# Minibinder variants against a Thermoplasmata 3'-5' exonuclease

The target was a 3'-5' exonuclease from the archaeal group Thermoplasmata, possibly a single domain of the full protein.

Target sequence: MDEVYVVEVSTTGPKGAPADAVAQIAVCRMLPDGSDFDTVYDATVAMDPKDLGKESLDHLSGCFGINPEDLYLGEDLDRVVRDVQEIIFGKECTSYNVGNVFGKHLNYEPWDCTRNLTVLPSISMRLDPELKGPPEREHELIRTAYDGLCPGDPACVGDGKGALDLARMAVSVLMRLRAEGWYRSRLRTS

Starting minibinder, 64 residues: MKEISTKEQIETNAQHISDAIKDFDKKGWGNVTKEQMGELIFFIKLLIKLIIKYLKENGIIPPD

This is the structural model for those sequences.
Amino acid sequence: MDEVYVVEVSTTGPKGAPADAVAQIAVCRMLPDGSDFDTVYDATVAMDPKDLGKESLDHLSGCFGINPEDLYLGEDLDRVVRDVQEIIFGKECTSYNVGNVFGKHLNYEPWDCTRNLTVLPSISMRLDPELKGPPEREHELIRTAYDGLCPGDPACVGDGKGALDLARMAVSVLMRLRAEGWYRSRLRTS
Amino acid sequence: MKEISTKEQIETNAQHISDAIKDFDKKGWGNVTKEQMGELIFFIKLLIKLIIKYLKENGIIPPD
């Protein structure tokens, strides 16, 4: 079986590129046997909070727990894009919601991350509706699934909701779904 | 670093679409949720991008 890369982002809003920007990105790798995962990449993208409107600043803090003043300390966008592209090139990738991550936020310049990788079906497609909520608050959906499927898991302690927290929870949910035989990916066919 | 060919990516995405359509046929299209339809639409859009890329690579349409 092949490794699977789980990508999650935090953003300035729900509309996708180019209307909204990625503020953080994290990548976790589920090991080929599905028994554990590594964090492979985690970065905040440098932004000047003065270039963002109040709605964007409120979205960052409200949805992702990001203090906008910490955006000054982020990494250069072009470097983050290159690093992520190099990590996921040729890989099997997924997210809690691939249409949101790969279809909205990473589907436009400078990211354009869908062409040189295999995108697997969303992790969310395998969840009971009770573990889902409104899609516009994805961080709350992942947390609900994580708490329901991964009790006692030390991977995410506390109530963090940044991109790394989301990625760790999403990959943990994926590992539980795979262990129960509820994973429809190319990994099971080859 | 292994590069996935555009042809392989097309085949993978076509399989995801075929699997989704089979599932929706079995459950009835009226029982398909908005999220499930959104997933199908995402893979259709990705397949279109990959087909255009493939056509450019093979000289059938001009590169950018």
């Amino acid at each position: 079986m092949d490794e699977v890369y789980v990508v999650e982002v935090s953003t300035t809003g729900p509309k996708g590129a180019p209307a909204d920007a990625v503020a953080q990105i994290a990548v976790c790798r589920m090991l080929p046997d599905g028994s554990d995962f590594d964090t492979v990449y985690d970065a905040t993208v440098a932004m000047d909070p003065k270039d963002l409107g109040k709605e964007s600043l409120d979205h960052l803090s409200g949805c992702f727990g990001i203090n906008p003043e910490d955006l000054y300390l982020g990494e250069d966008l072009d470097r983050v894009v290159r690093d992520v592209q190099e990590i996921i090139f040729g890989k099997e990738c997924t997210s809690y919601n691939v249409g949101n991550v790969f279809g909205k936020h990473l589907n436009y310049e400078p990211w354009d991350c869908t062409r040189n990788l295999t995108v697997l079906p969303s992790i969310s497609m395998r969840l009971d509706p009770e573990l889902k909520g409104p899609p516009e608050r994805e961080h709350e959906l992942i947390r609900t699934a994580y708490d329901g499927l991964c009790p006692g898991d030390p991977a995410c302690v506390g109530d963090g909701k940044g991109a790394l927290d989301l990625a760790r929870m999403a990959v943990s949910v994926l590992m539980r779904l795979r262990a129960e035989g509820w994973y429809r990916s190319r990994l099971r066919t080859s | 670093m292994k590069e996935i060919s555009t042809k392989e990516q097309i085949e993978t995405n076509a399989q995801h679409i075929s699997d989704a359509i089979k599932d929706f046929d079995k459950k009835g299209w009226g029982n398909v949720t908005k999220e499930q339809m959104g997933e199908l639409i995402f893979f259709i859009k990705l397949l279109i991008k990959l087909i255009i890329k493939y056509l450019k690579e093979n000289g059938i349409i001009p590169p950018d």

The site centered on a target loop running from Asp112 to Ser122, flanked by Phe89 and Gly90 and by helical residues including Val98, Phe102 and Met125. The binder met it with an N-terminal loop and two helices. All structures and outcomes here were computational predictions about that interface, not measurements.

Each variant was built on, and compared with, the best design up to that point, called the parent sequence. All swaps were in the binder.

## I4V/F42D

The I4V/F42D variant was predicted to bind far more weakly than the parent sequence, and no reliable complex emerged. Ile4, in the binder's loop, had rested against the target's Gly90 and Leu117, while Phe42 in helix 2 had covered its Val98, Gly99, Phe102, Gly103 and Val119. Placing a charge on that nonpolar patch may have been costly, but the shorter valine could also have contributed.

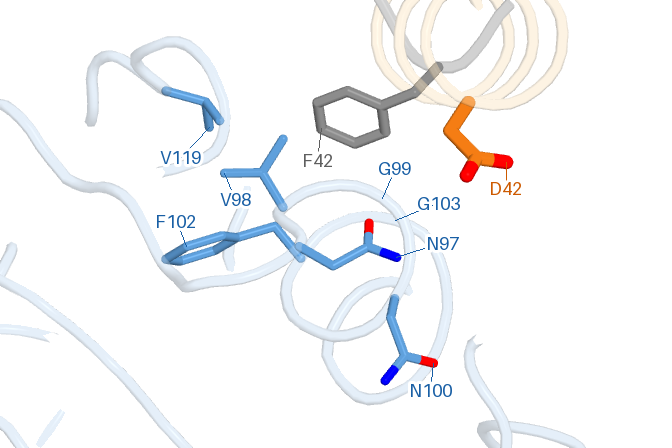
F42D near the target's Val98, Phe102 and Val119, with the old side chain gray, the new one orange and target residues blue. The close-ups each come from a single predicted structure, whose polar contacts are dashed; a bond that most other predictions lack is treated as absent in the text.

## E3R/Q9P

With E3R/Q9P, the modelled binder associated much less readily and had no dependable placement. Glu3 in the loop had lain against the target's Phe89, and Gln9 in helix 1 had hydrogen-bonded to the backbone of its Arg115. Proline cannot supply that bond and tends to distort helices, though its effect was not separated from the charge reversal.

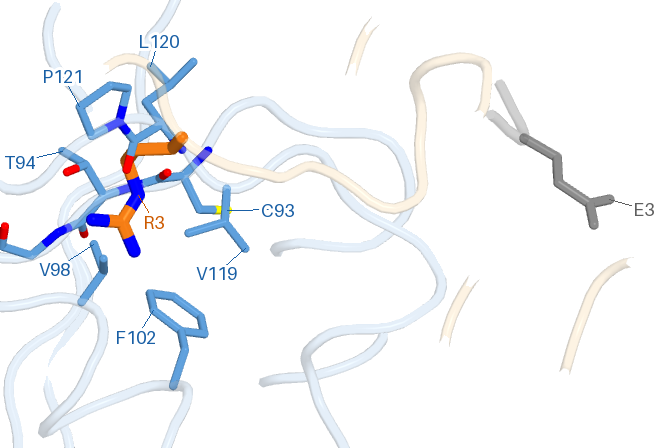
E3R, with the variant laid onto the earlier design's pose, shown with the target's Val98, Phe102, Val119 and Pro121.

## L46E

The L46E variant showed much poorer predicted binding, with no credible pose. Leu46 in helix 2 had nestled against the target's Thr114 and Val119. Glutamate probably suited this spot badly because it would have to shed water without an obvious positive partner.

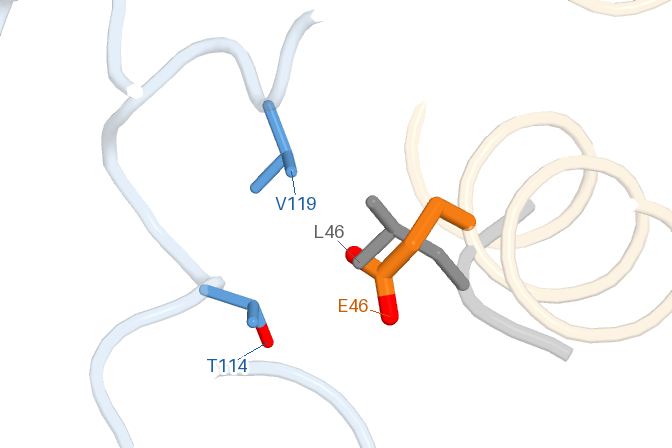
L46E beside the target's Thr114 and Val119.

## Q9D

According to the prediction, Q9D made the binder far worse at holding the target, leaving its position uncertain. Aspartate is shorter than glutamine and lacks its hydrogen-donating amide, so it probably could not replace the bond to the backbone of the target's Arg115. Position 9 mattered even without a second swap.

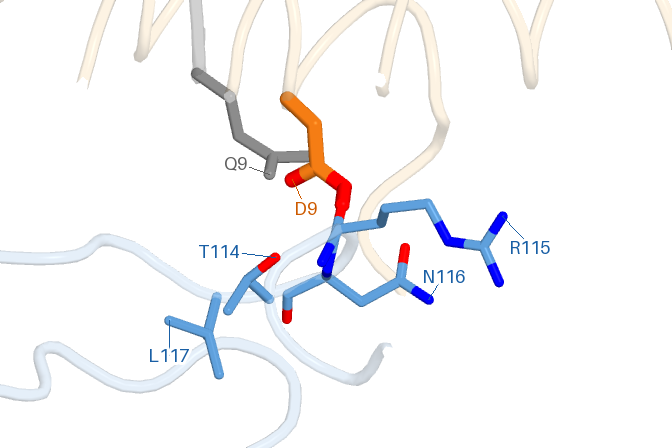
Q9D beside the target's Thr114, Arg115, Asn116 and Leu117.

## Q36R/F42L

Q36R/F42L was computed to bind far more weakly, again without a trustworthy complex. Both swaps lay in helix 2, where Gln36 had touched the target's Met125 and Phe42 the patch around its Val98. Arginine added bulk and positive charge, while leucine stayed hydrophobic but changed shape. Either could have been responsible.

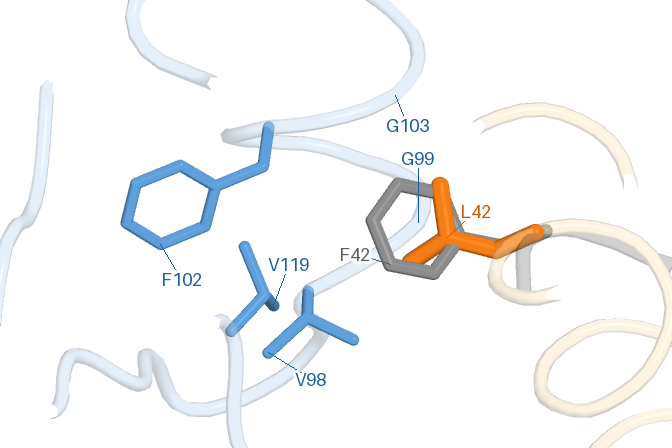
F42L near the target's Val98, Gly99, Phe102, Gly103 and Val119.

## M1L

The M1L variant was expected to associate about as readily as the parent sequence and was not kept. The binder's first residue traded contact with the target's Phe89 for contact with its Glu86, suggesting an adaptable chain end.

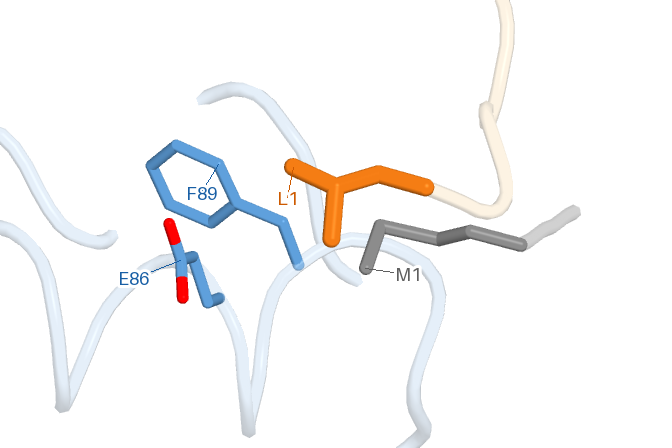
M1L near the target's Glu86 and Phe89.

## K2V

K2V left predicted binding essentially unchanged. Lys2 in the loop had only grazed the target's Phe89 and Gly90, whereas valine settled against Gly90. That extra contact brought no clear gain, and the parent sequence stayed.

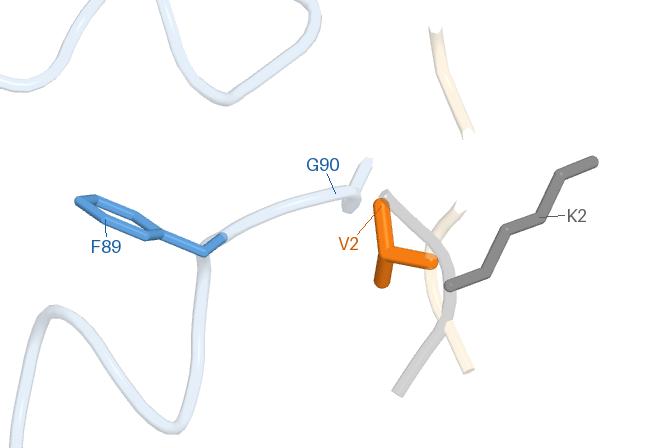
K2V near the target's Phe89 and Gly90.

## K53R

In the model, K53R made the binder better at holding the target. Lys53 in helix 2 had hardly reached the target's Arg115 and Asn116, but arginine lay against Arg115 despite their like charges. Flat guanidinium groups can stack, which may have offset the repulsion.

Elsewhere, the binder's Gln9 gained hydrogen bonds to the backbone of the target's Thr114 and Asn116, and Ile4 gained contact with that asparagine, while Gln36 lost touch with the target's Met125. This variant became the parent sequence.

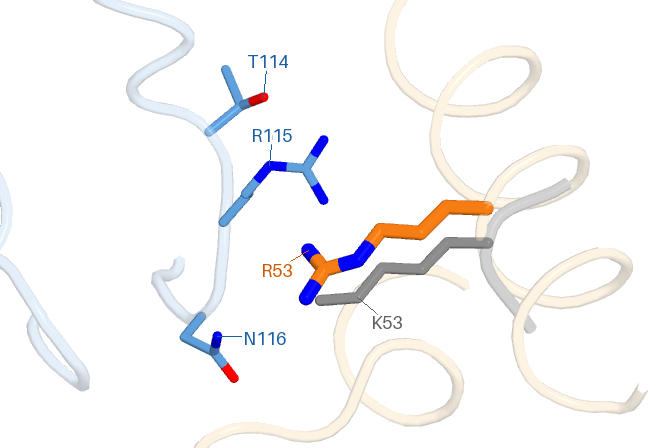
K53R beside the target's Thr114, Arg115 and Asn116.

## E3D/F43N

The E3D/F43N variant was predicted to bind far more weakly and could not be placed reliably. Phe43 in helix 2 had fitted against the target's Val98, Val119 and Pro121, a hydrophobic cluster that would seem ill suited to a small polar asparagine. Shortening Glu3, which had touched the target's Phe89, may have added to the loss.

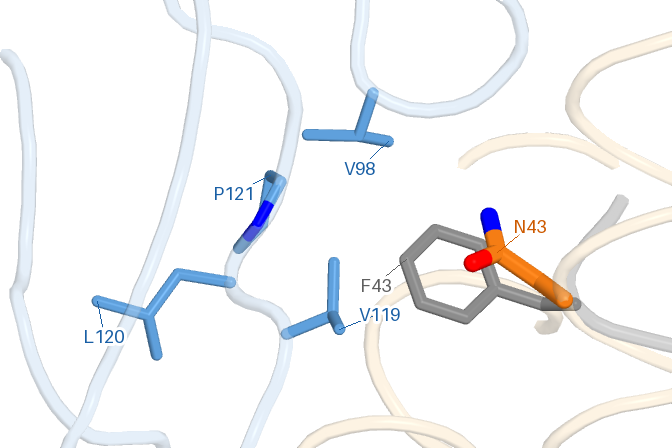
F43N near the target's Val98, Val119, Leu120 and Pro121.

## E35K/L46I

With E35K/L46I, modelled association was much less favorable, and no convincing pose remained. Glu35 in helix 2 had formed a salt bridge with the target's Lys132, which a lysine would be expected to repel. Isoleucine branches closer to the backbone than leucine and may have fitted the target's Thr114 and Val119 less well. Neither swap was tested alone.

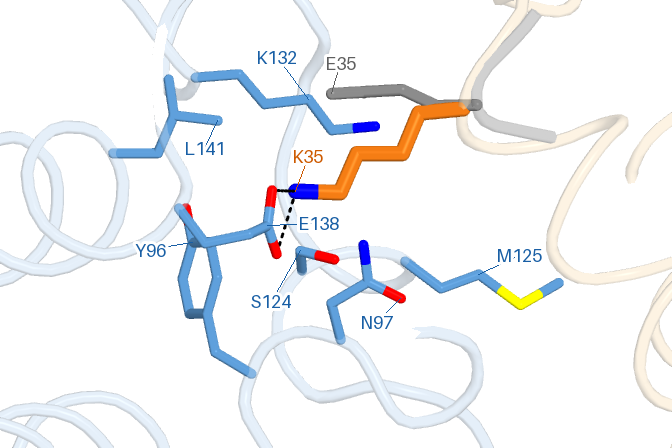
E35K near the target's Ser124, Met125, Lys132 and Glu138.

## H16F

The H16F variant showed better predicted binding and became the parent sequence. His16 in helix 1 had by then touched only the target's Pro121, whereas phenylalanine spread across Thr118, Leu120 and Pro121. A more hydrophobic ring probably matched this largely nonpolar stretch better. The binder's Gln36 also regained contact with the target's Met125.

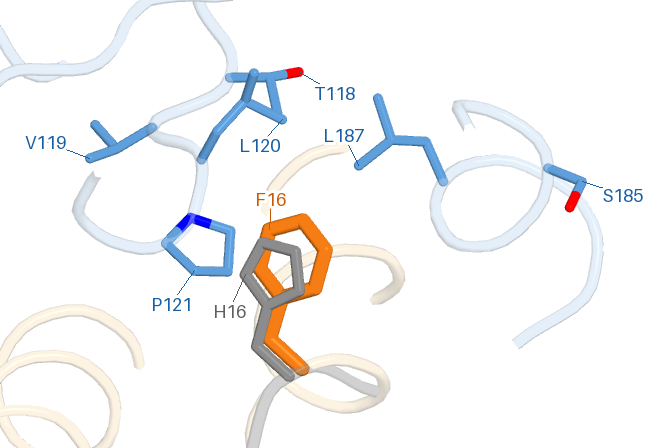
H16F beside the target's Thr118, Val119, Leu120 and Pro121.

## N13T/A20L

According to the prediction, N13T/A20L improved the binder's hold, and both helix 1 swaps were carried forward. Position 13 had no steady target contact before or after, and Leu20 only brushed the target's Met125 and Arg186, with which alanine had made no lasting contact. The target's Asn116 gained close contact with the binder's Gln9 and lost it with Ile4. These small shifts did not clearly explain the gain or assign it to either swap.

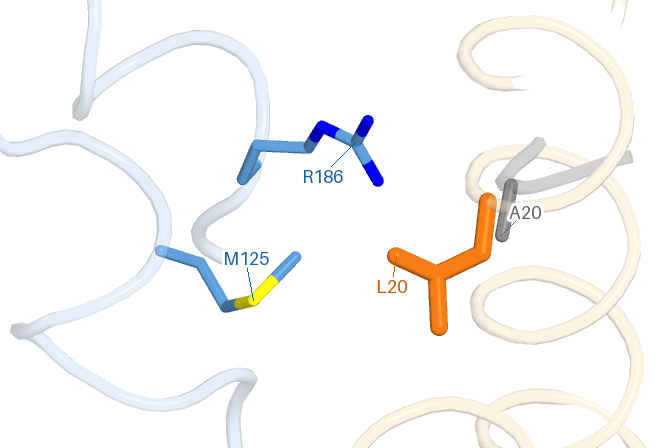
A20L near the target's Met125 and Arg186.

## F24W/L46M

F24W/L46M was computed to bind far more weakly than the parent sequence. Position 24 in helix 1 made no steady target contact with either ring, and Met46 still touched the target's Thr114 and Val119. However, the binder's Ile4 and Gln9 both lost hydrogen bonds to the target's Asn116. Either swap may have disturbed the binder's seating from a distance.

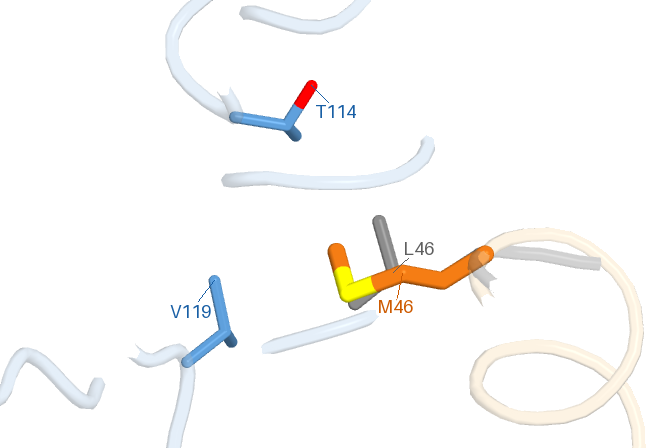
L46M beside the target's Thr114 and Val119.

## Q36E

The Q36E variant was expected to associate about as readily as the parent sequence and was not adopted. Glutamate is nearly the same shape as glutamine and kept the contact with the target's Met125, so a negative charge appeared tolerable here.

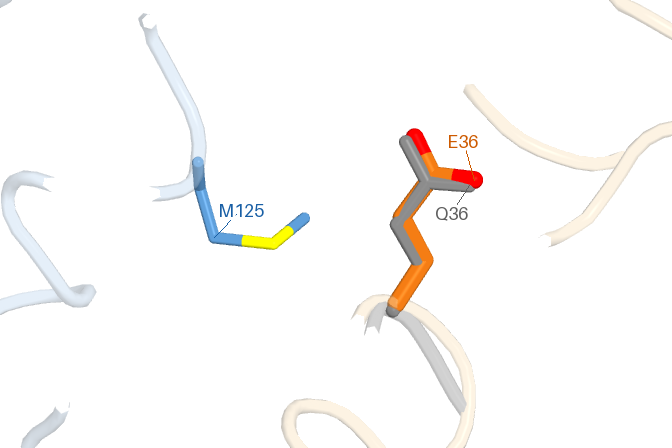
Q36E beside the target's Met125.

## F43E

F43E showed much poorer predicted binding. Glutamate lost the ring's contact with the target's Val98 and only skimmed its Val119 and Pro121. The binder shifted, separating its Leu46 from the target's Val119 and loosening its Gln9 from the target's Asn116. As a single swap, this supported the inference that position 43 needed a hydrophobic side chain.

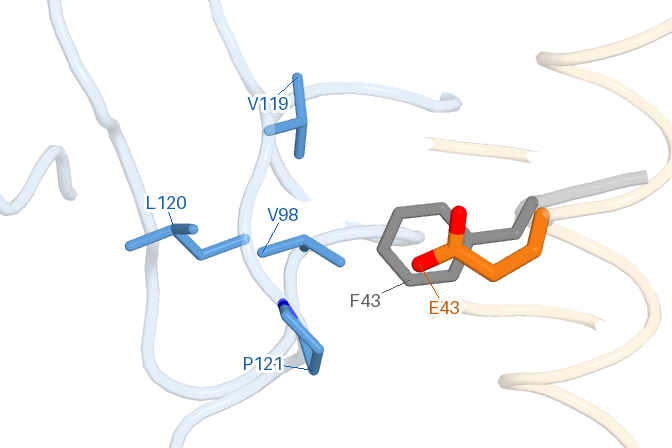
F43E near the target's Val98, Val119, Leu120 and Pro121.

## T13N/R53K

In the model, T13N/R53K, which restored two starting residues, made the binder far worse at holding the target. In the parent sequence, Arg53 had formed a salt bridge with the target's Asp112, bonded to the backbone of Thr114 and leaned against Arg115. Lysine made only a hydrogen bond to the Arg115 backbone. The binder's Glu3 and Ile4 also lost contacts with the target's Phe89, Asn116 and Leu117.

Position 13 still had no steady contact. Together with the earlier K53R result, this pointed toward the arginine, although an indirect effect of T13N remained possible.

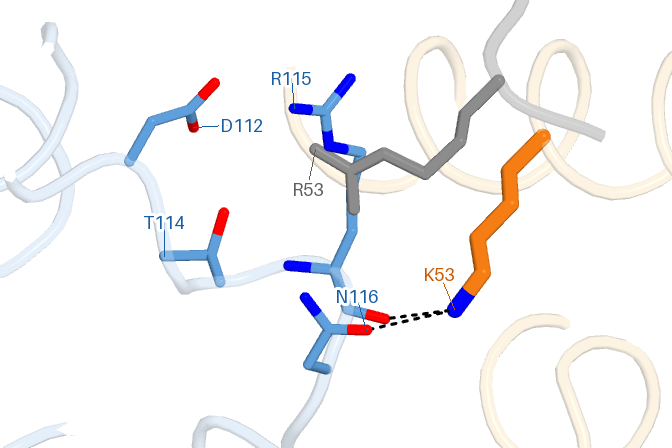
R53K beside the target's Asp112, Thr114, Arg115 and Asn116.

## F42S

The F42S variant was predicted to bind about as tightly as the parent sequence and was not kept. Serine gave up the ring's broad coverage and scarcely touched the target's Gly99. The binder's Phe43 gained contact with the target's Leu120, while its Ile4 and Gln9 rearranged around the target's Asn116 and Leu117.

The ring was therefore dispensable in this background, despite its many contacts. The earlier losses involving F42D and F42L could not simply be blamed on its removal, since both came with a second swap and a different parent sequence.

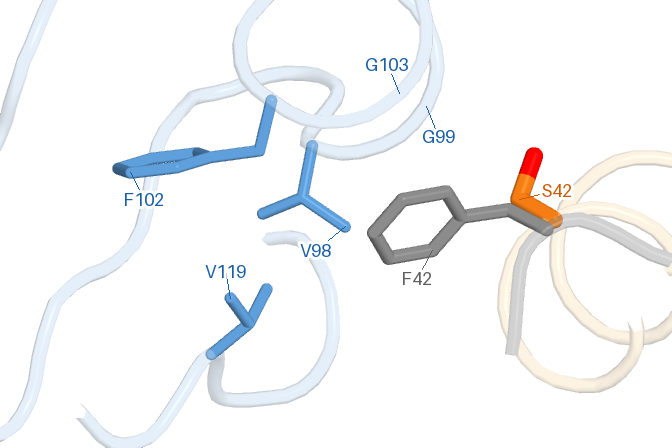
F42S near the target's Val98, Gly99, Phe102, Gly103 and Val119.

## L20M

With L20M, modelled association was about the same, and leucine was retained. Methionine lost the faint contacts with the target's Met125 and Arg186, and the binder's Asp23 lost its salt bridge to that arginine. This edge of the interface apparently contributed little.

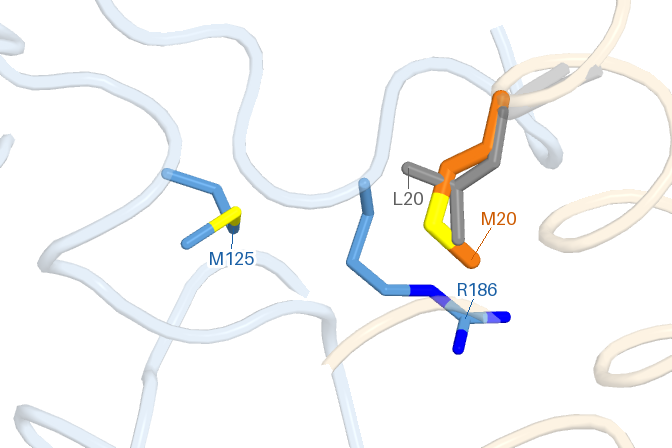
L20M near the target's Met125 and Arg186.

## The resulting design

The best design carried N13T/H16F/A20L/K53R. It was predicted to bind far better than the starting sequence, with a confidently modelled interface.

Final sequence: MKEISTKEQIETTAQFISDLIKDFDKKGWGNVTKEQMGELIFFIKLLIKLIIRYLKENGIIPPD

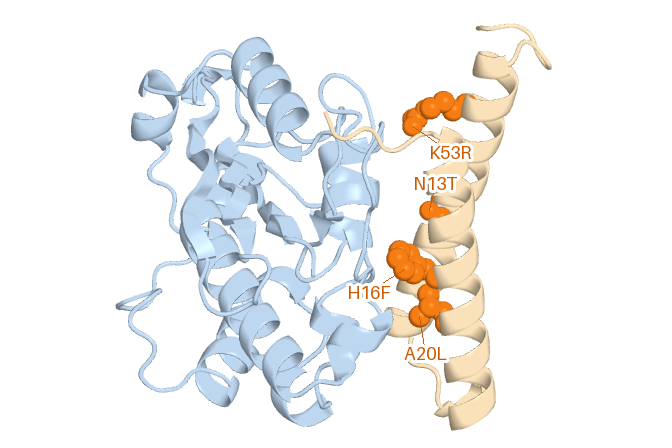
The whole final complex, with the target pale blue, the binder pale orange and side chains that differ from the start as orange spheres.

## What the target wanted from a binder

The predictions favored hydrophobic cover around the target's Val119 and Pro121: phenylalanine at binder positions 16 and 43, and leucine at 46. They also favored polar partners along the target's Asp112 to Leu117 stretch, with glutamine at binder position 9 bonding to the backbone and arginine at 53 reaching Asp112, Thr114 and Arg115. The binder's Glu39 and Lys49 made further polar contacts, with the target's Ser122 and Asp112 respectively, but were never varied.

Thr13 and Leu20 helped as a pair, for unclear reasons. Binder positions 1, 2, 20, 36 and 42 each tolerated a swap without gain, so plentiful contacts did not by themselves mark a residue as essential.

The clearest things to avoid, by prediction, were acidic side chains at binder positions 9, 43 and 46. Proline at 9, asparagine at 43, lysine at 35, and isoleucine or methionine at 46 were also suspect, but appeared only in paired swaps.